# Designing a nanobody against ParE

The target is the plasmid stabilization system protein ParE from Verrucomicrobiaceae, possibly a single domain of it.

Target sequence: MKIPVVILAGAESDIQHIYNRLSDQRDGAGDDFMEQLGGVIRQLEIFPQSAPQRMLGFRRALVPGYVYGLYYQIEPRGIMVHLIADLRQDPDMLLQKLRERLE

The binder is a 118-residue nanobody (VHH), numbered sequentially rather than by an antibody scheme.

Starting design: EVQLVESGGGLVQPGGSLRLSCTASGMLSGGPKIGWYRQAPGNQRELAATIFDFGFTIYADSVKGRFTISRDKNTVYLQMNSLKPEDTAVYYCHLKLFDSASDGNDYWGQGTQVTVSS

In silico complex, binder last:
């Protein structure tokens, strides 16, 4: 039985921002990112525990070809995506962002 | 061979609504990305709304909250509410296929005119 992937409001905002920024940098770059993200989502539907656990009990999947990580938790209602973030940023900043998304 | 067939444009007063539709003939689904771009006279073509095969939607800031994109198999719909004169443009259905040469991956409809005028 597949568990649905649910993109929470904060992560929706992250995706919109990333899409817009990449598209502004180069025609088609946002679309390329979305193709890779779609692949990650499909993989998680099949293998929810494929990504290793990281901070605050979140699992983190990498978006192939990009420096973005997708932070999620597995819950009875689905695979809950809380944050998509640039992994080059300060680890303390990432921790703070994850805490904010749990509230 | 993929062809995009658009319908639903027209003349409407400010505050009115229109619903555009686009069918991707020759396909069983709307592909990985299908949506609507628009072009006003003298301007470059810009994204209005698009939907990806995992269900995620992207809207231009200028239409967010007023336009809703949806998809049923190989047909995509754009519900346009609270229309403004600045929404006047030719609306083009766009389909992008991944995993091919980028030039051969884009399909465009012929365009449908939307005019918002008193």
């Amino acid at each position: 039985m597949k568990i649905p992937v649910v993109i929470l409001a904060g992560a929706e905002s992250d995706i919109q921002h990333i899409y817009n920024r990449l598209s502004d940098q180069r025609d088609g770059a946002g679309d390329d990112f979305m193709e890779q993200l779609g692949g990650v989502i499909r993989q998680l539907e099949i293998f929810p525990q494929s990504a290793p656990q990281r901070m605050l009990g979140f699992r983190r999947a990498l978006v192939p070809g990009y420096v973005y990580g997708l932070y999620y938790q597995i819950e009875p209602r689905g695979i809950m995506v809380h944050l998509i973030a640039d992994l080059r940023q300060d680890p303390d900043m990432l921790l703070q962002k994850l805490r904010e998304r749990l509230e | 061979e993929v062809q995009l067939v658009e319908s639903g444009g027209g003349l409407v007063q400010p505050g009115g609504s229109l619903r555009l539709s686009c069918t991707a003939s020759g396909m069983l689904s709307g592909g990985p990305k299908i949506g609507w771009y628009r072009q006003a006279p003298g301007n470059q073509r810009e994204l209005a709304a698009t939907i990806f095969d995992f269900g995620f939607t992207i809207y231009a800031d200028s239409v967010k909250g007023r336009f809703t994109i949806s998809r049923d198999k190989n047909t995509v719909y754009l519900q346009m509410n609270s229309l403004k004169p600045e929404d006047t443009a030719v609306y083009y259905c766009h389909l992008k296929l991944f995993d091919s040469a980028s030039d051969g991956n884009d399909y465009w409809g012929q365009g449908t005119q939307v005019t918002v005028s008193s």

The site is mostly helical, spanning target E12, I15, Q16 and Y19 and much of the stretch from D31 to R42, along with I7 in a strand and G28 in a loop.

The binder's CDR2 loop initially lays F52, F54, F56 and I58 against this surface, while its D53 pairs with target R42. Binder K33 and K96 form salt bridges with target D31, and binder F98 rests on D31 and E35.

All structures and outcomes here are computed, so experiments might show something different. Each variant is built from the best design so far and compared with it.

## I58V + Y59F

Could you tell me whether I58V + Y59F improves affinity for the target?

Prediction: No, affinity drops.

In CDR2, I58 touches target Q16 and Y19, whereas the shorter valine reaches only Y19. Removing the hydroxyl of binder Y59 also ends its faint contact with Q16. Either loss could matter, and the starting design stays.

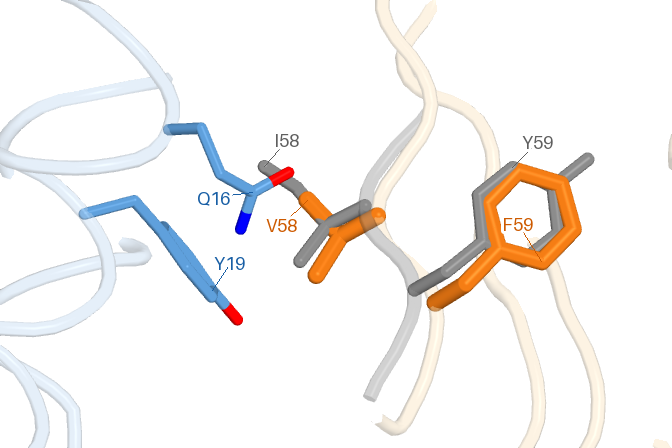
I58V + Y59F beside target Q16 and Y19, with old side chains gray, new ones orange and target residues blue. Each close-up shows one of several predicted models, with close polar atoms joined by dashes; a bond that most other predictions lack is treated as absent in the text.

## G104D

What's the likely effect of G104D?

Prediction: Likely a gain in binding.

Neither glycine nor aspartate at this CDR3 position makes a steady target contact, so the contacts don't explain the gain. Replacing a flexible glycine might restrain the loop. G104D is carried forward.

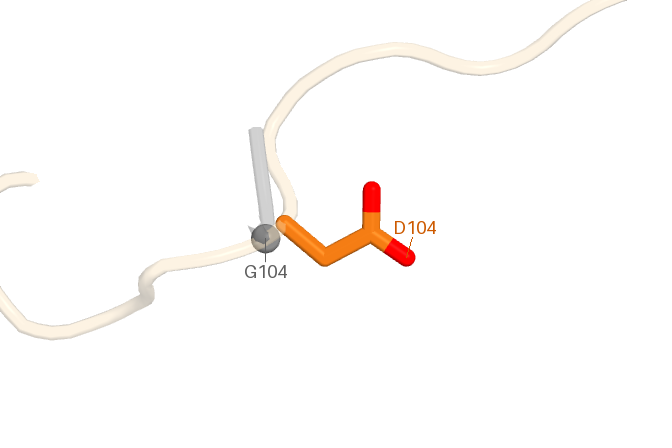
G104D, with no target residue close enough to draw.

## F56A + D99R

Does F56A + D99R reduce binding to the target?

Prediction: Yes, it reduces it sharply.

The F56 ring now covers target I7, E12, I15 and M34, but alanine retains only I7. In CDR3, position 99 goes from no steady contact to grazing target Q16, Y19 and N20. The binder shifts, parting its F52 from Y19 and loosening its K96 against target D31. Lost hydrophobic packing is a plausible cause, though arginine may contribute. Neither substitution is kept.

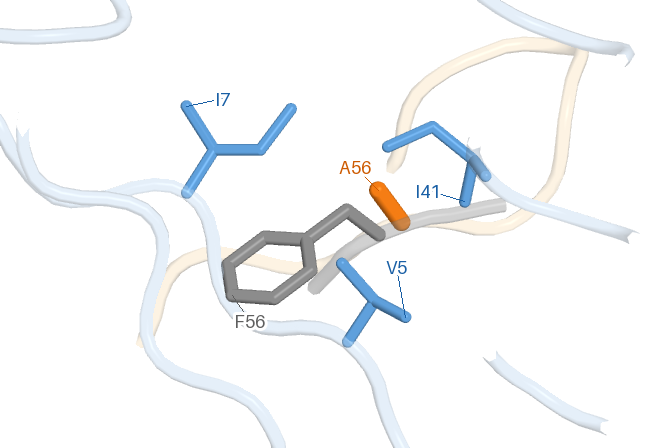
F56A near target V5, I7 and I41, with the old binder laid onto the new pose.

## D53F + S102L

True or false: D53F + S102L would boost affinity.

Prediction: True, affinity goes up.

Position 53 in CDR2 trades its salt bridge with target R42 for packing on target E35 and G38, plus a backbone hydrogen bond to R42. Glycine has no side chain, which may let a ring lie close to the helix. CDR3 position 102 makes no steady contact before or after. Both substitutions are carried forward, and their effects cannot be separated.

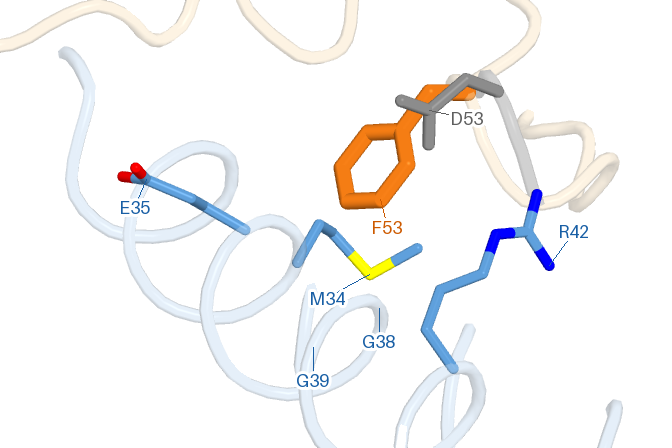
D53F beside target M34, E35, G38, G39 and R42.

## D106H

Statement: D106H would impair recognition of the target. True?

Prediction: Not true; recognition stays steady.

This CDR3 position has no lasting target contact with either side chain, which may be why removing its charge matters little. D106 stays.

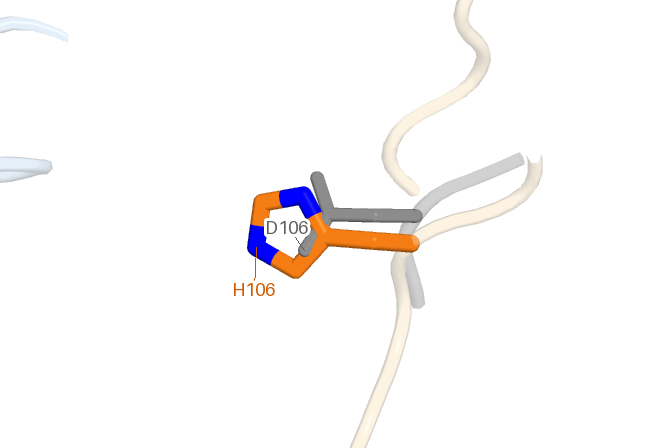
D106H, with no target residue within drawing range.

## S29P + F56A

How would S29P + F56A change the interaction?

Prediction: It would weaken it greatly.

The variant has no reliable docked structure, so its contacts cannot be read. Alanine removes the ring that covers target I7, E12, I15 and M34. S29 has no steady contact to lose, although proline could reshape CDR1. The pair is dropped.

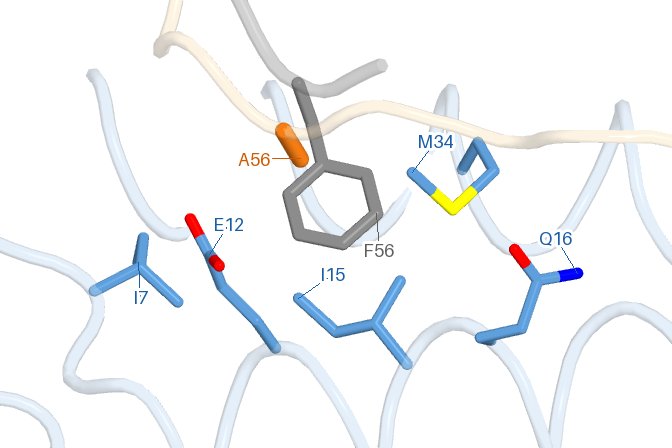
F56A with target I7, E12, I15, Q16 and M34.

## F98H

Could you say whether F98H improves affinity?

Prediction: No, affinity drops steeply.

F98 in CDR3 lies against target D31 and E35. Histidine still touches E35 and adds a hydrogen bond to it, but loses D31, while binder F53 also comes away from E35. Even beside acidic residues, the larger nonpolar ring seems worth more than a hydrogen bond. F98 stays.

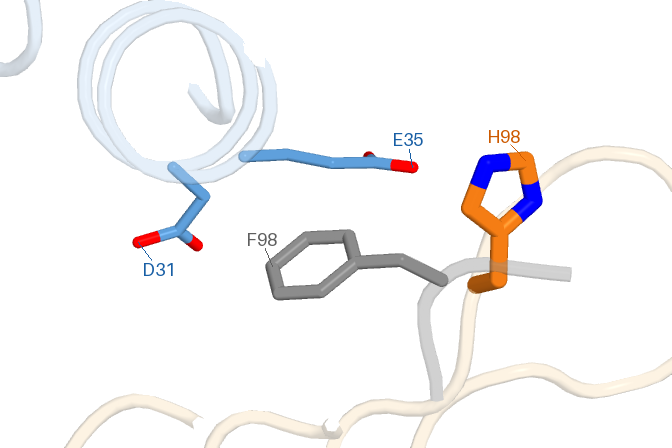
F98H beside target D31 and E35.

## F56W

What's the likely effect of F56W?

Prediction: Likely a large loss in binding.

Phenylalanine fits against target I7, E12, I15 and M34, but with tryptophan the binder cannot be placed with confidence. The double ring may be too bulky, suggesting that shape matters here as well as aromatic character. F56 is retained.

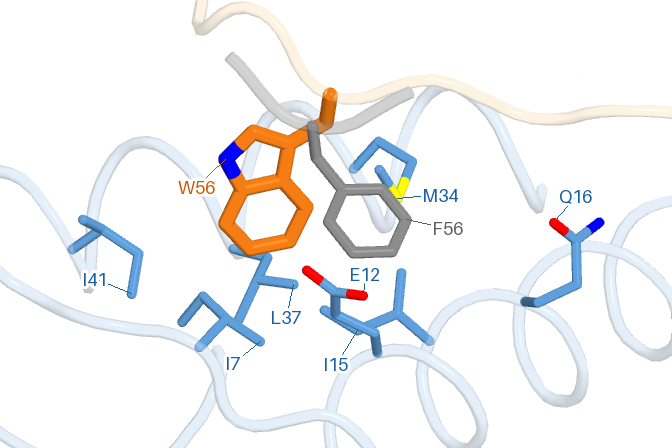
F56W among target I7, E12, I15, Q16, M34, L37 and I41.

## Y59V

Does Y59V reduce binding?

Prediction: Yes, it reduces it.

Tyrosine and valine both merely brush target Q16. Elsewhere, binder F53 gains packing on target R42 but loses its hydrogen bond to that residue and its contact with E35. Tyrosine may help position CDR2 indirectly, which would also fit the result for I58V + Y59F. Y59 stays.

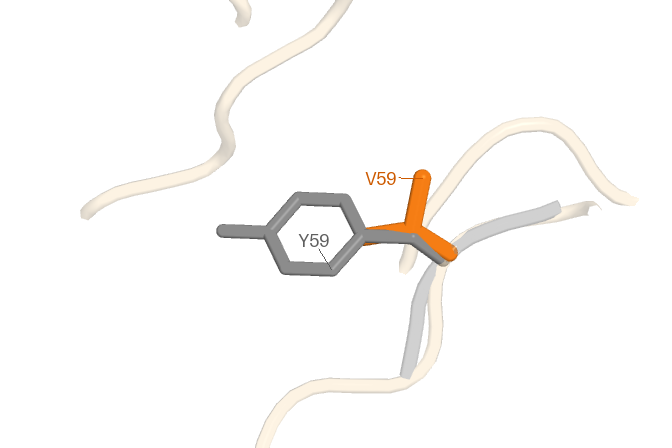
Y59V, with no target residue near enough to show.

## F54L + F56A

True or false: F54L + F56A would boost affinity.

Prediction: False; affinity goes far down.

F54 covers target M34, L37, G38 and I41, adjoining the patch under binder F56. With both rings replaced, no dependable binding pose emerges. The smaller side chains probably leave this hydrophobic surface poorly covered, but the share due to F54L is unknown. Both phenylalanines stay.

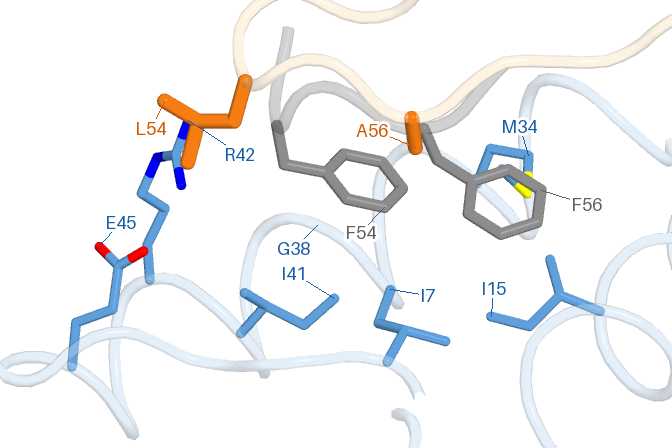
F54L + F56A laid onto the earlier design's pose, near target I7, I15, M34, G38, I41, R42 and E45.

## P32Y + S100G

Statement: P32Y + S100G would impair recognition. True?

Prediction: Not true; recognition would improve.

Neither binder position, 32 in CDR1 or 100 in CDR3, contacts the target steadily before or after. Binder F53 gains packing on target R42, while binder I58 lets go of target Q16. Removing a proline and adding a glycine may let the loops settle differently, though the contacts offer no clear explanation. Both substitutions are carried forward.

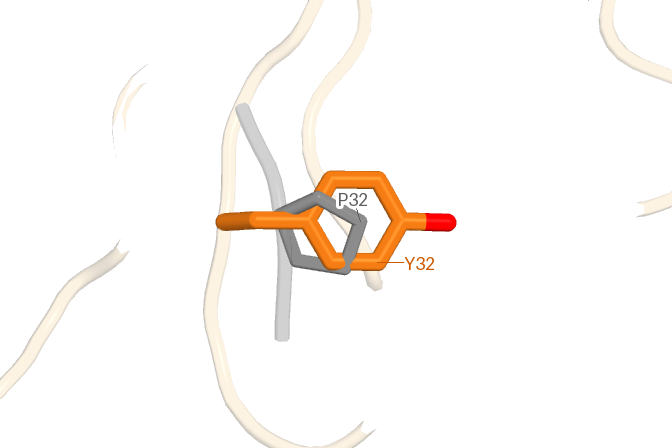
P32Y, with no target residue close enough to draw.

## F52V + F56V

How would F52V + F56V change the interaction?

Prediction: It would weaken it severely.

At position 52, valine keeps target M34 but loses Y19. At 56, it keeps target E12 and I15 and exchanges M34 for I7. Binder T57 gains a backbone hydrogen bond to Q16, and I58 picks up Q16 and M34. Meanwhile, binder F53 loses target E35 and F98 loses D31. The new contacts apparently cannot replace two rings, and the pair is dropped.

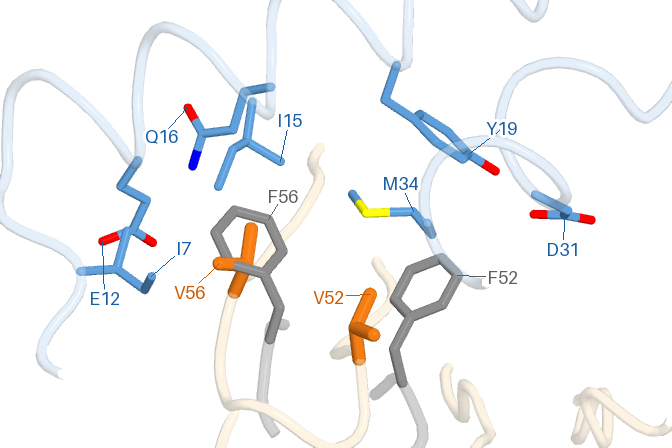
F52V + F56V with target I7, E12, I15, Q16, Y19, D31 and M34.

## F56A + D106H

Could you tell me whether F56A + D106H improves affinity?

Prediction: No, affinity falls sharply.

Position 56 gives up target E12, I15 and M34 for Q16, while 106 remains without steady contact. The binder moves: its F53 leaves target E35 and G38 for I41, F54 reaches I15, K96 forms a salt bridge with E35, and K33 loses packing on D31. Since D106H alone changes little in an earlier design, F56A is the likely cause. Neither is kept.

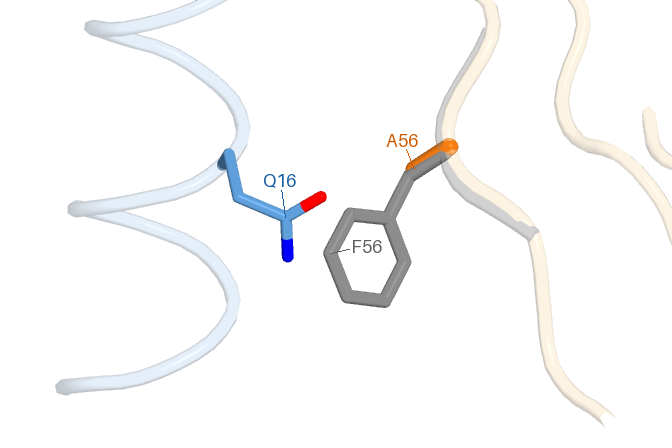
F56A beside target Q16, with the old binder laid onto the new pose.

## L97V + D103G

What's the likely effect of L97V + D103G?

Prediction: Likely no real change.

Both CDR3 positions lack steady target contacts before and after shortening. Binder D104 comes near target D32, bringing two negative charges together without an evident net cost. The best design so far is unchanged.

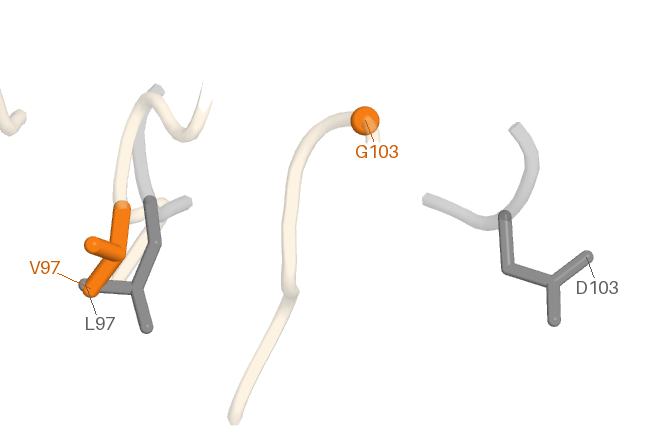
L97V + D103G, with no target residue within drawing range.

## L28I + A101S

Does L28I + A101S reduce binding?

Prediction: No, binding holds.

These are mild changes, a rearranged hydrocarbon side chain in CDR1 and an added hydroxyl in CDR3. Neither position engages the target steadily in either form, and neither substitution is adopted.

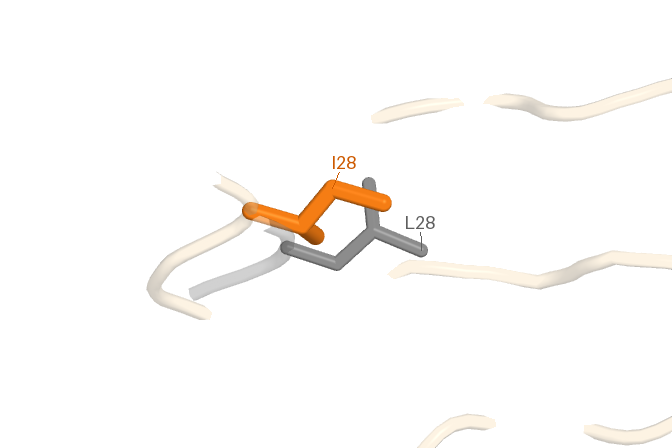
L28I, with no target residue near enough to show.

## A101S + N105I

True or false: A101S + N105I would boost affinity.

Prediction: False; affinity stays level.

Neither CDR3 position has a steady target contact before or after. Binder D104 approaches the like charges of target D32 and E35, and binder F53 loses E35, yet these shifts have little apparent effect. The pair is not carried forward.

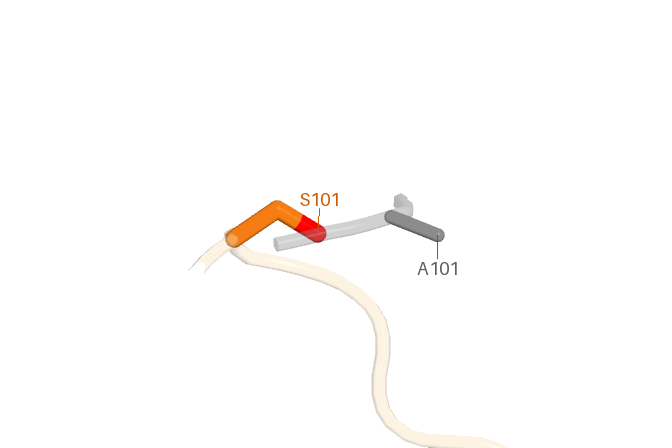
A101S, with the old binder laid onto the new pose and no target residue close enough to draw.

## G31S + D106H

Statement: G31S + D106H would impair recognition. True?

Prediction: Not true; recognition stays steady.

Binder G31 in CDR1 has no steady contact, and serine only skims target E35, probably too lightly to matter. Position 106 again makes no lasting contact. The best design so far stands.

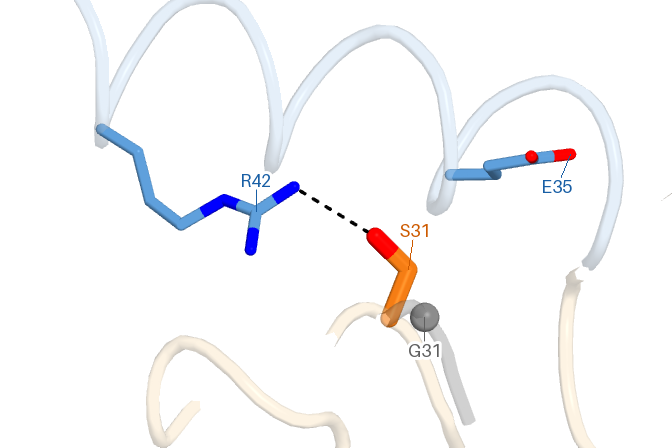
G31S near target E35 and R42.

## F52L

How would F52L change the interaction?

Prediction: It would weaken it greatly.

F52 spans target Y19 and M34, while leucine, like valine earlier, holds only M34. This single substitution suggests that hydrophobicity alone is insufficient, and that a ring's reach and flat face are needed to engage Y19. F52 stays.

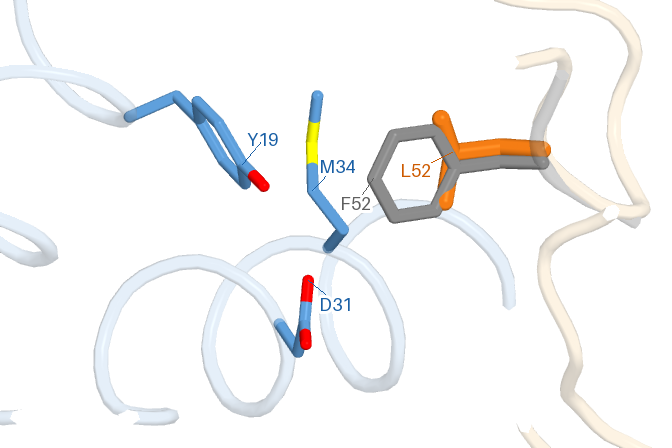
F52L beside target Y19, D31 and M34.

## The resulting design

The best design overall carries P32Y + D53F + S100G + S102L + G104D. It is predicted to bind far better than the starting design, and its interface is modelled with confidence.

Final design: EVQLVESGGGLVQPGGSLRLSCTASGMLSGGYKIGWYRQAPGNQRELAATIFFFGFTIYADSVKGRFTISRDKNTVYLQMNSLKPEDTAVYYCHLKLFDGALDDNDYWGQGTQVTVSS

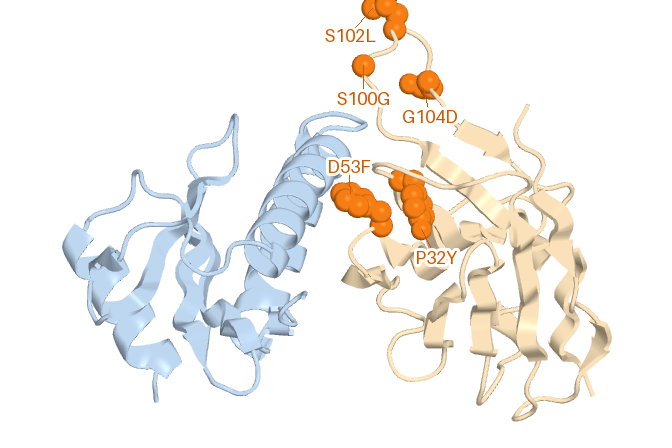
The whole final complex, with the target pale blue, the binder pale orange and side chains that differ from the start as orange spheres.

## What this target wants from a binder

The predictions favor a cluster of CDR2 phenylalanines around target M34. Binder F52 covers Y19 and M34; F54 covers M34, L37, G38 and I41; and F56 covers E12, I15 and M34. Binder F53 extends the cluster over E35, G38 and R42. The evidence is firmest for F52 and F56, since positions 53 and 54 change only alongside other substitutions.

Beside this cluster, the predictions favor binder F98 against target D31 and E35, and keeping I58, which touches target Y19, together with Y59. Binder K33 and K96 supply positive charge for target D31, though neither is varied. The retained Y32, G100, L102 and D104 make no steady target contact, so any predicted benefit from them is probably indirect.

The predictions argue against smaller side chains at 52 or 56, tryptophan at 56, histidine at 98 and valine at 59.